We started from an antibody Fv modelled against a fibronectin type III domain-containing protein from Pseudarthrobacter sp. NBSH8.

Target: MRVCQGPRGAVVKVQGKSLLASWTAPASDGGFPVTDYLIGTSTDGVNWRTFGDGVSTAPNTKITGLLGKTEYLVRIAAVSEPGTGAWLTTTATTK

Starting design: VH: QVQLVQSGAEVKKPGSSVKVSCKASGGTFSKYSISWVRQAPGQGLEWMGGIIIILDITNYAQKFQGRVTITADESTSTAYMELSSLRSEDTAVYYCARNSSPSLLSYLDVWGQGTTVTVSS VL: QSVLTQPPSVSEAPRQRVTISCSGSSSNIGLFSVNWYQQLPGKAPKLLIYYNDERPSGVSDRFSGSKSGTSASLAISGLQSEDEADYYCAAYDLSLKARVFGGGTQLTVL

Computed backbone of the complex, before any changes:
Amino acid sequence: MRVCQGPRGAVVKVQGKSLLASWTAPASDGGFPVTDYLIGTSTDGVNWRTFGDGVSTAPNTKITGLLGKTEYLVRIAAVSEPGTGAWLTTTATTK
Amino acid sequence: QVQLVQSGAEVKKPGSSVKVSCKASGGTFSKYSISWVRQAPGQGLEWMGGIIIILDITNYAQKFQGRVTITADESTSTAYMELSSLRSEDTAVYYCARNSSPSLLSYLDVWGQGTTVTVSS
Amino acid sequence: QSVLTQPPSVSEAPRQRVTISCSGSSSNIGLFSVNWYQQLPGKAPKLLIYYNDERPSGVSDRFSGSKSGTSASLAISGLQSEDEADYYCAAYDLSLKARVFGGGTQLTVL
Repeated sequence: MRVCQGPRGAVVKVQGKSLLASWTAPASDGGFPVTDYLIGTSTDGVNWRTFGDGVSTAPNTKITGLLGKTEYLVRIAAVSEPGTGAWLTTTATTK
Repeated sequence: QVQLVQSGAEVKKPGSSVKVSCKASGGTFSKYSISWVRQAPGQGLEWMGGIIIILDITNYAQKFQGRVTITADESTSTAYMELSSLRSEDTAVYYCARNSSPSLLSYLDVWGQGTTVTVSS
Repeated sequence: QSVLTQPPSVSEAPRQRVTISCSGSSSNIGLFSVNWYQQLPGKAPKLLIYYNDERPSGVSDRFSGSKSGTSASLAISGLQSEDEADYYCAAYDLSLKARVFGGGTQLTVL
């Protein structure tokens, strides 16, 4: 069973304590359509909070509930019927 | 204005534990993380782990996993590092350092004076 | 042993300029900012440079930092005897999930 490749080209724009993330869909879905994206944040690279924005295939989200003036890792994966695909990880700092 | 003051030097036997304190003054303790870094004699700096105070989350470098415990007490603005099962190789100066934000991704902006721990065999 | 590679020592005459290199990888310097520390003999480390090239208040503009790709550099101009110290680069490493340091560079001012 093949999962999706990772999303591509993530851009994170800082909006105060929020992060506006956008990305490009994976180059390959592994033969199954993308049905959702999972978004996670971390301040230590080990403990990840999954950001719940509902089921959506939109390649963007506004990440809220973050601390101000704080460095975050942001990771994004596409989801299809076989499961969660590869993560694209980037970093951003809130205001 | 921010200062980190550490507990005094310790001499320990192999197999024992040491607990070093790090008291912060001059700032808001919970706005930051505290990291612990050690330096063996004549050697470089080695990050051991840290605590994100506001979230009460700890993370440890793989080398120290299972032997180190990092805690914090907000009421006294004090962080602690306990290293167990001491060996002669643990002889070092142990520093606490403040991360510039609650994130352990952030750089270390203020350092304590260091605590010498000697493990005699 | 050290994740970031620095020369073990550098030396230069007073009032001259020296650079200290720091070589890393895509999992650290390639993704995260570099900070530098000065450690005077017998003292705790002191933050010298953060966010690749920023100086904290109280740090002389004789110190400057830069980053290119997976490498970073600290430059010290107008060398003074008080600059004799060990210098460490540092960055977060995504693969190790830890802050990593260079092995340190001992600066001698002759």

H: and L: mark the binder's heavy and light chains, each numbered sequentially; unprefixed residues are the target's. CDR-H3 lay between the loop carrying Thr43 and the strand running from Thr70 to Leu73. CDR-H2 and CDR-L3 flanked that loop, and the light chain also reached Thr89 and Thr91. All structures and outcomes here were computed, with no experiment behind them. Each candidate was built on and compared with the best design so far, the reference, and only improvements were kept.

## Candidate 1

H:L105N replaced a CDR-H3 leucine lying against Glu71, Tyr72 and Leu73. Were it adopted, the prediction ran, the target would be held far more weakly. No reliable pose emerged; polar asparagine probably suited this stretch of strand poorly.

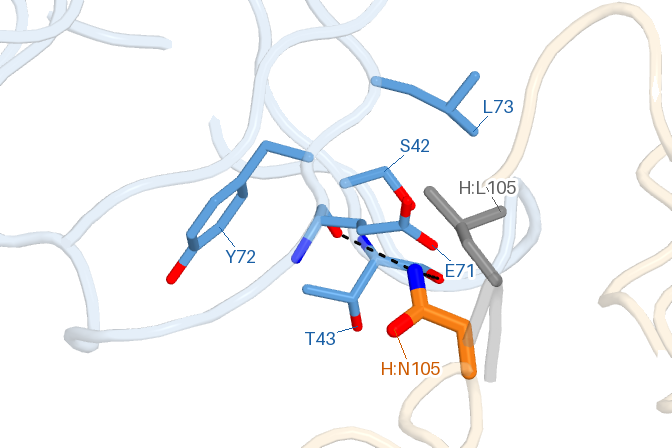
H:L105N, with the old side chain gray, the new one orange, and target residues including Glu71, Tyr72 and Leu73 blue. These views use one predicted model apiece and draw its polar contacts as dashes; only those that persist from model to model count as bonds in the text.

## Candidate 2

H:P102G removed a CDR-H3 proline resting on Leu67 and Thr70. The computed consequence for complex formation was a large loss. The binder could not be placed with confidence, perhaps because glycine gave up both the ring's packing and its stiffness.

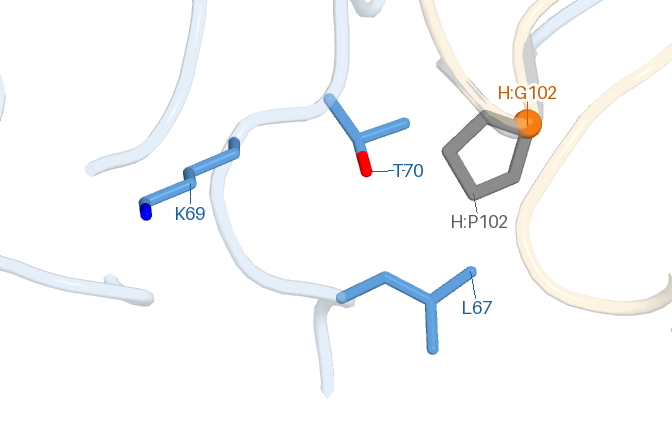
H:P102G beside Leu67, Lys69 and Thr70.

## Candidate 3

H:S103G changed a CDR-H3 serine that nestled against Thr43 and Glu71, hydrogen-bonding to both backbones. In this variant, predicted binding was far weaker than in the reference. The pose was uncertain, plausibly because no hydroxyl remained to bridge the target's loop and strand.

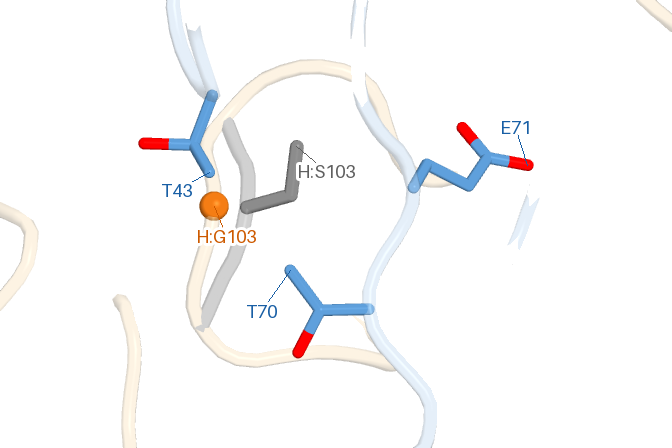
H:S103G beside Thr43, Thr70 and Glu71.

## Candidate 4

In CDR-H2, H:N59V replaced an asparagine that touched Asp44 and Val46 and hydrogen-bonded to the Asp44 backbone. With it, the target was expected to be held more tightly, so this became the reference. Valine touched both residues without the hydrogen bond, while H:Pro102 left Thr70. A nonpolar neighbour may simply have suited Val46 better.

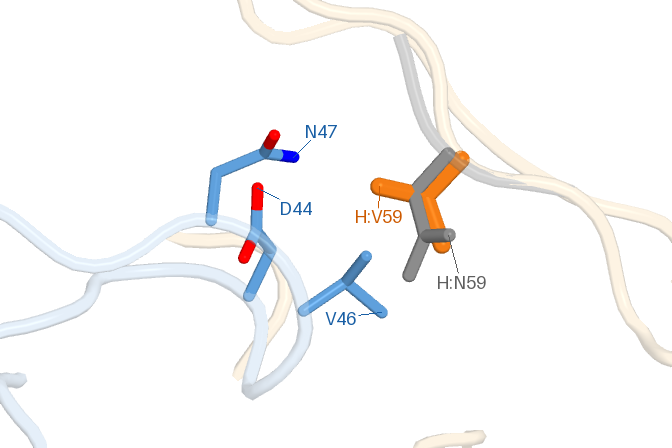
H:N59V beside Asp44, Val46 and Asn47.

## Candidate 5

H:S103R put arginine in place of the serine bridging Thr43 and Glu71. The predicted effect on the complex was a large loss. No convincing pose was found, suggesting too little room for so long a side chain.

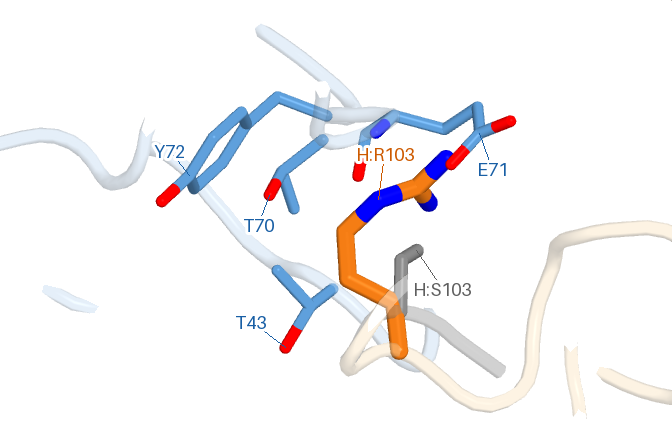
H:S103R laid onto the earlier design's pose, near Thr43, Glu71 and Tyr72.

## Candidate 6

L:K97R exchanged a CDR-L3 lysine lying on Gly45 and Val46. This variant's modelled binding was about as strong as the reference's, so lysine stayed. Arginine, similarly long and positive, met the same residues and apparently added nothing.

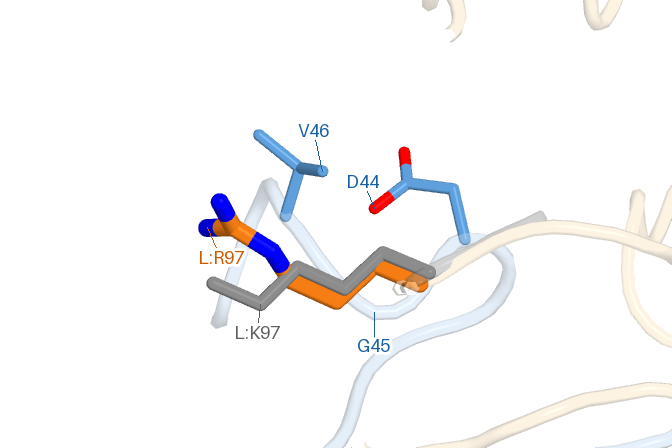
L:K97R beside Asp44, Gly45 and Val46.

## Candidate 7

L:Y51R replaced a CDR-L2 tyrosine hydrogen-bonded to Glu71. Adopting it was predicted to tighten the hold on the target, and it joined H:N59V in the reference. Arginine made no lasting target contact, so the contacts did not explain the gain. Longer-range attraction to acidic Glu71 was one possibility.

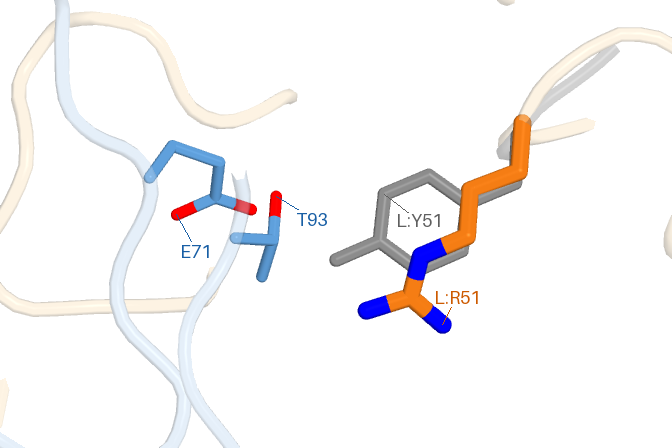
L:Y51R with Glu71 and Thr93.

## Candidate 8

L:K97V put a short, neutral residue where lysine met Gly45 and Val46. The computed consequence was no real difference, and we kept lysine. Valine retained both contacts, suggesting that charge mattered little here. Elsewhere, H:Leu105 reached Thr43 and Asp44, and L:Leu31 reached Thr89, without evident benefit.

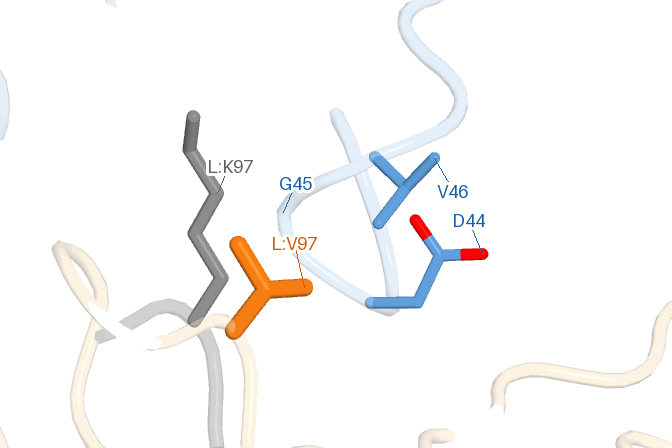
L:K97V beside Asp44, Gly45 and Val46.

## Candidate 9

H:L105P brought us back to the leucine on Glu71, Tyr72 and Leu73. In this variant, predicted binding was weaker than in the reference. Proline only grazed Thr43, Asp44, Glu71 and Leu73. Among other shifts, H:Ser101 lost its hydrogen bond to Glu71 and L:Leu94 left Leu73. New packing by H:Pro102 and L:Leu31 seemingly could not make up for the poorly covered strand.

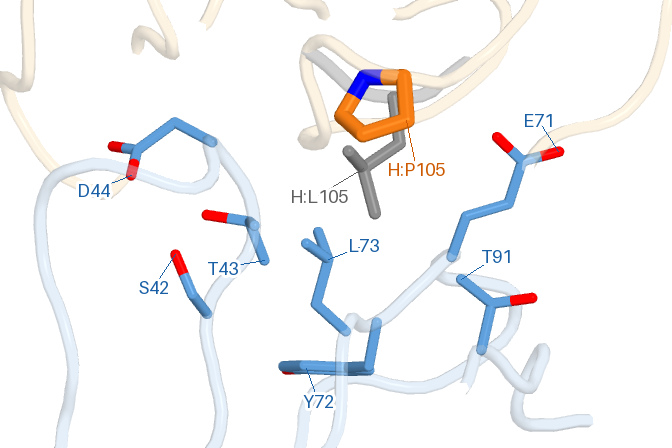
H:L105P near Thr43, Asp44, Glu71 and Leu73.

## Candidate 10

H:S103T added a methyl group to the serine between Thr43 and Glu71. Were it adopted, the target was expected to be held far more weakly. Threonine kept both backbone hydrogen bonds and also touched Thr70, but H:Ser101 lost its bond to Glu71, and H:Ile52 left Asp44. The hydroxyl alone was apparently not enough: even a little extra bulk may have unsettled its neighbours.

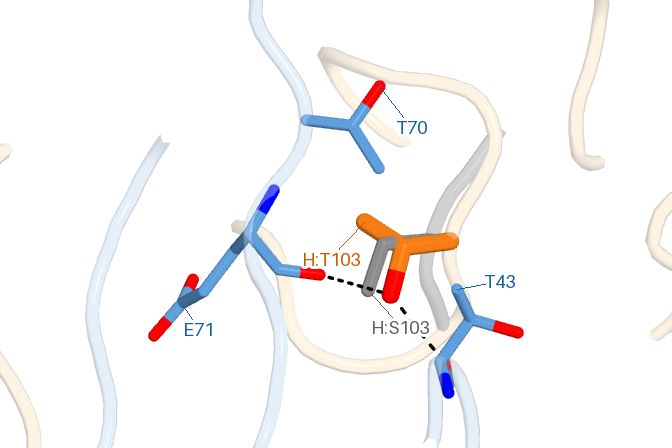
H:S103T beside Thr43, Thr70 and Glu71.

## Candidate 11

L:L94P replaced a CDR-L3 leucine resting on Leu73 and Thr89. For complex formation, the prediction was a loss. Proline found no stable partner on the target, probably lacking the reach to cover those strand residues.

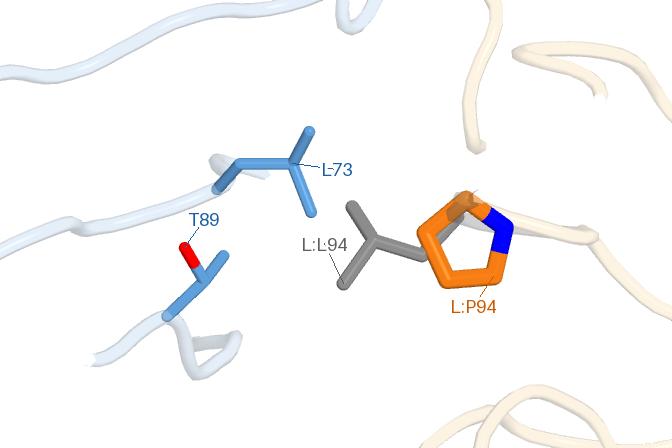
L:L94P with Leu73 and Thr89.

## Candidate 12

H:S106D changed a CDR-H3 serine that just brushed Glu71. Modelled binding in this variant fell below that of the reference. Aspartate pressed against Glu71 and hydrogen-bonded to its backbone, but brought two negative charges together. That repulsion, along with H:Ser101 losing its bond to Glu71, likely outweighed the new contacts.

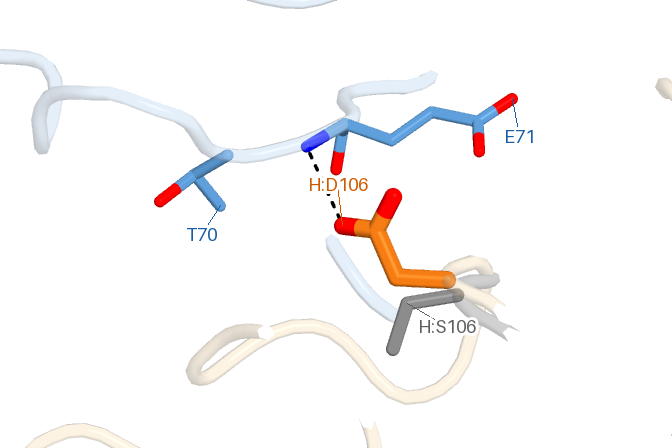
H:S106D beside Thr70 and Glu71.

## Candidate 13

H:L104I altered a CDR-H3 leucine that touched Asp44 and shared a backbone-to-backbone hydrogen bond with Thr43. With it, the target was predicted to be held about equally tightly, so leucine stayed. Despite some packing shifts nearby, isoleucine kept both interactions, presumably because a main-chain bond could tolerate a similar side chain.

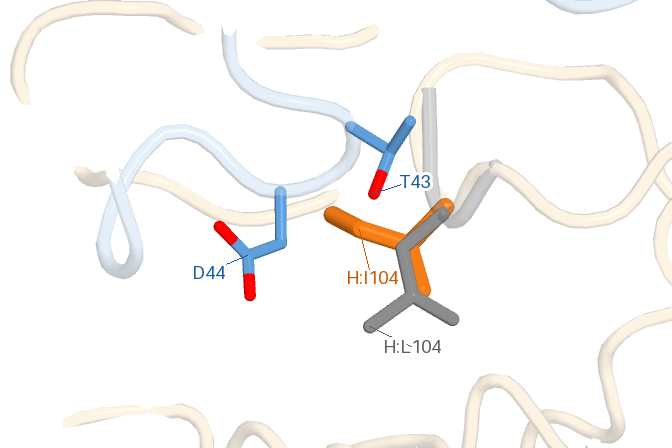
H:L104I beside Thr43 and Asp44.

## Candidate 14

H:L105V shortened the leucine spanning Glu71, Tyr72 and Leu73. The computed result for the complex was a large loss. Valine still met Glu71 and Leu73 but missed Tyr72, suggesting that leucine's reach and shape mattered as well as its nonpolar character. The contacts left unclear why valine cost more than proline.

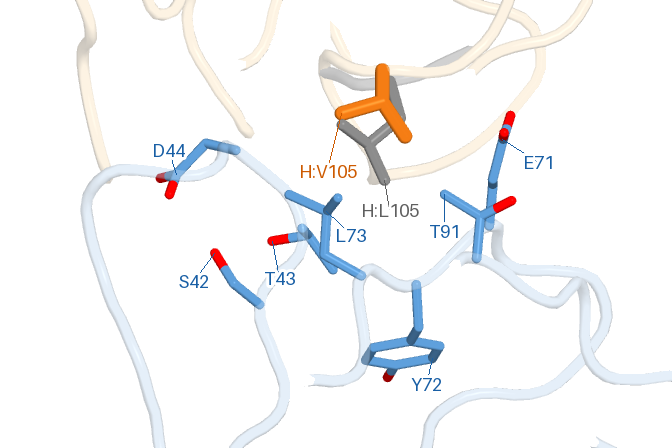
H:L105V near Glu71, Tyr72 and Leu73.

## Candidate 15

H:S103Q set an amide where serine bonded to the Thr43 and Glu71 backbones. In this variant, expected binding was far weaker than in the reference. No dependable pose resulted; glutamine, though able to form hydrogen bonds, was probably too long for the gap.

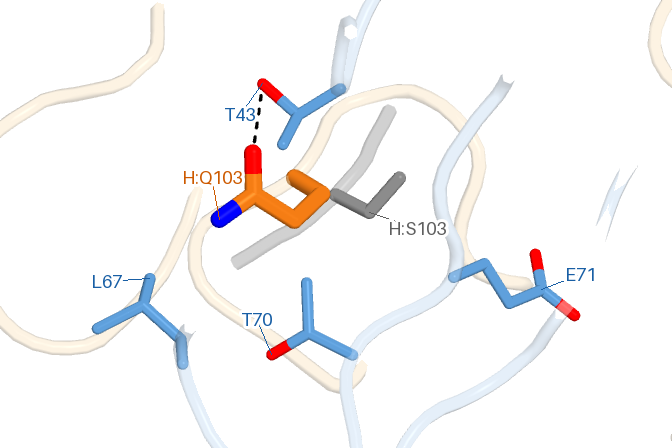
H:S103Q near Thr43, Leu67, Thr70 and Glu71.

## Candidate 16

H:L105E put an acid in place of the leucine on Glu71, Tyr72 and Leu73. Adopting it was predicted to loosen the hold greatly. The binder's placement was uncertain, but glutamate would likely have sacrificed nonpolar packing and repelled Glu71.

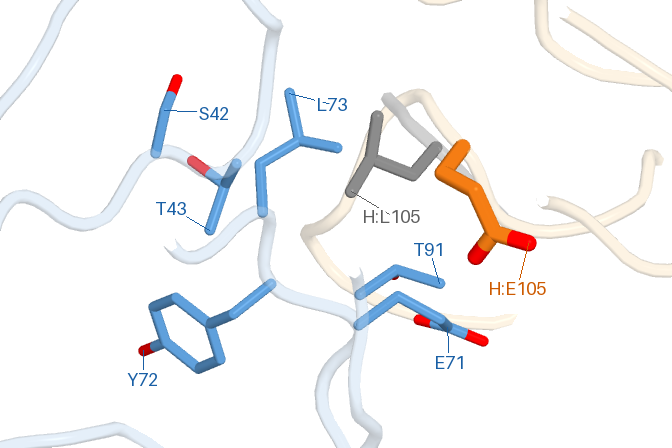
H:L105E laid onto the earlier design's pose, near Glu71, Tyr72 and Leu73.

## The resulting design

The best design was candidate 7, carrying H:N59V and L:Y51R. Its interface was confidently modelled, and its predicted binding was far better than at the start.

Final design: VH: QVQLVQSGAEVKKPGSSVKVSCKASGGTFSKYSISWVRQAPGQGLEWMGGIIIILDITVYAQKFQGRVTITADESTSTAYMELSSLRSEDTAVYYCARNSSPSLLSYLDVWGQGTTVTVSS VL: QSVLTQPPSVSEAPRQRVTISCSGSSSNIGLFSVNWYQQLPGKAPKLLIYRNDERPSGVSDRFSGSKSGTSASLAISGLQSEDEADYYCAAYDLSLKARVFGGGTQLTVL

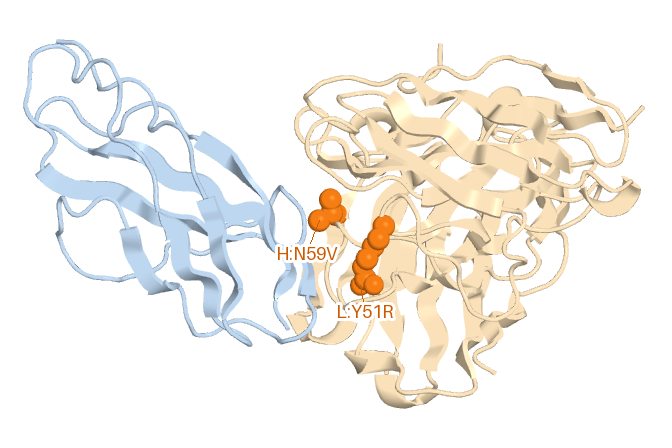
The whole final complex, with the target pale blue, the binder pale orange, and the side chains from H:N59V and L:Y51R as orange spheres.

So what did this target want? At the centre, the predictions favored a closely fitted CDR-H3: rigid H:Pro102 on Leu67, the small hydroxyl side chain of H:Ser103 between the Thr43 and Glu71 backbones, and the full nonpolar reach of H:Leu105 across Glu71 to Leu73. Around it, they favored L:Leu94 over the strands, nonpolar H:Val59 beside Val46 and, for less clear reasons, L:Arg51. H:Leu104 tolerated isoleucine, and L:Lys97 arginine or valine.

They argued against removing or enlarging the side chain of H:Ser103, shortening H:Leu105 or making it polar, trading H:Pro102 for glycine or L:Leu94 for proline, and placing an acid next to Glu71.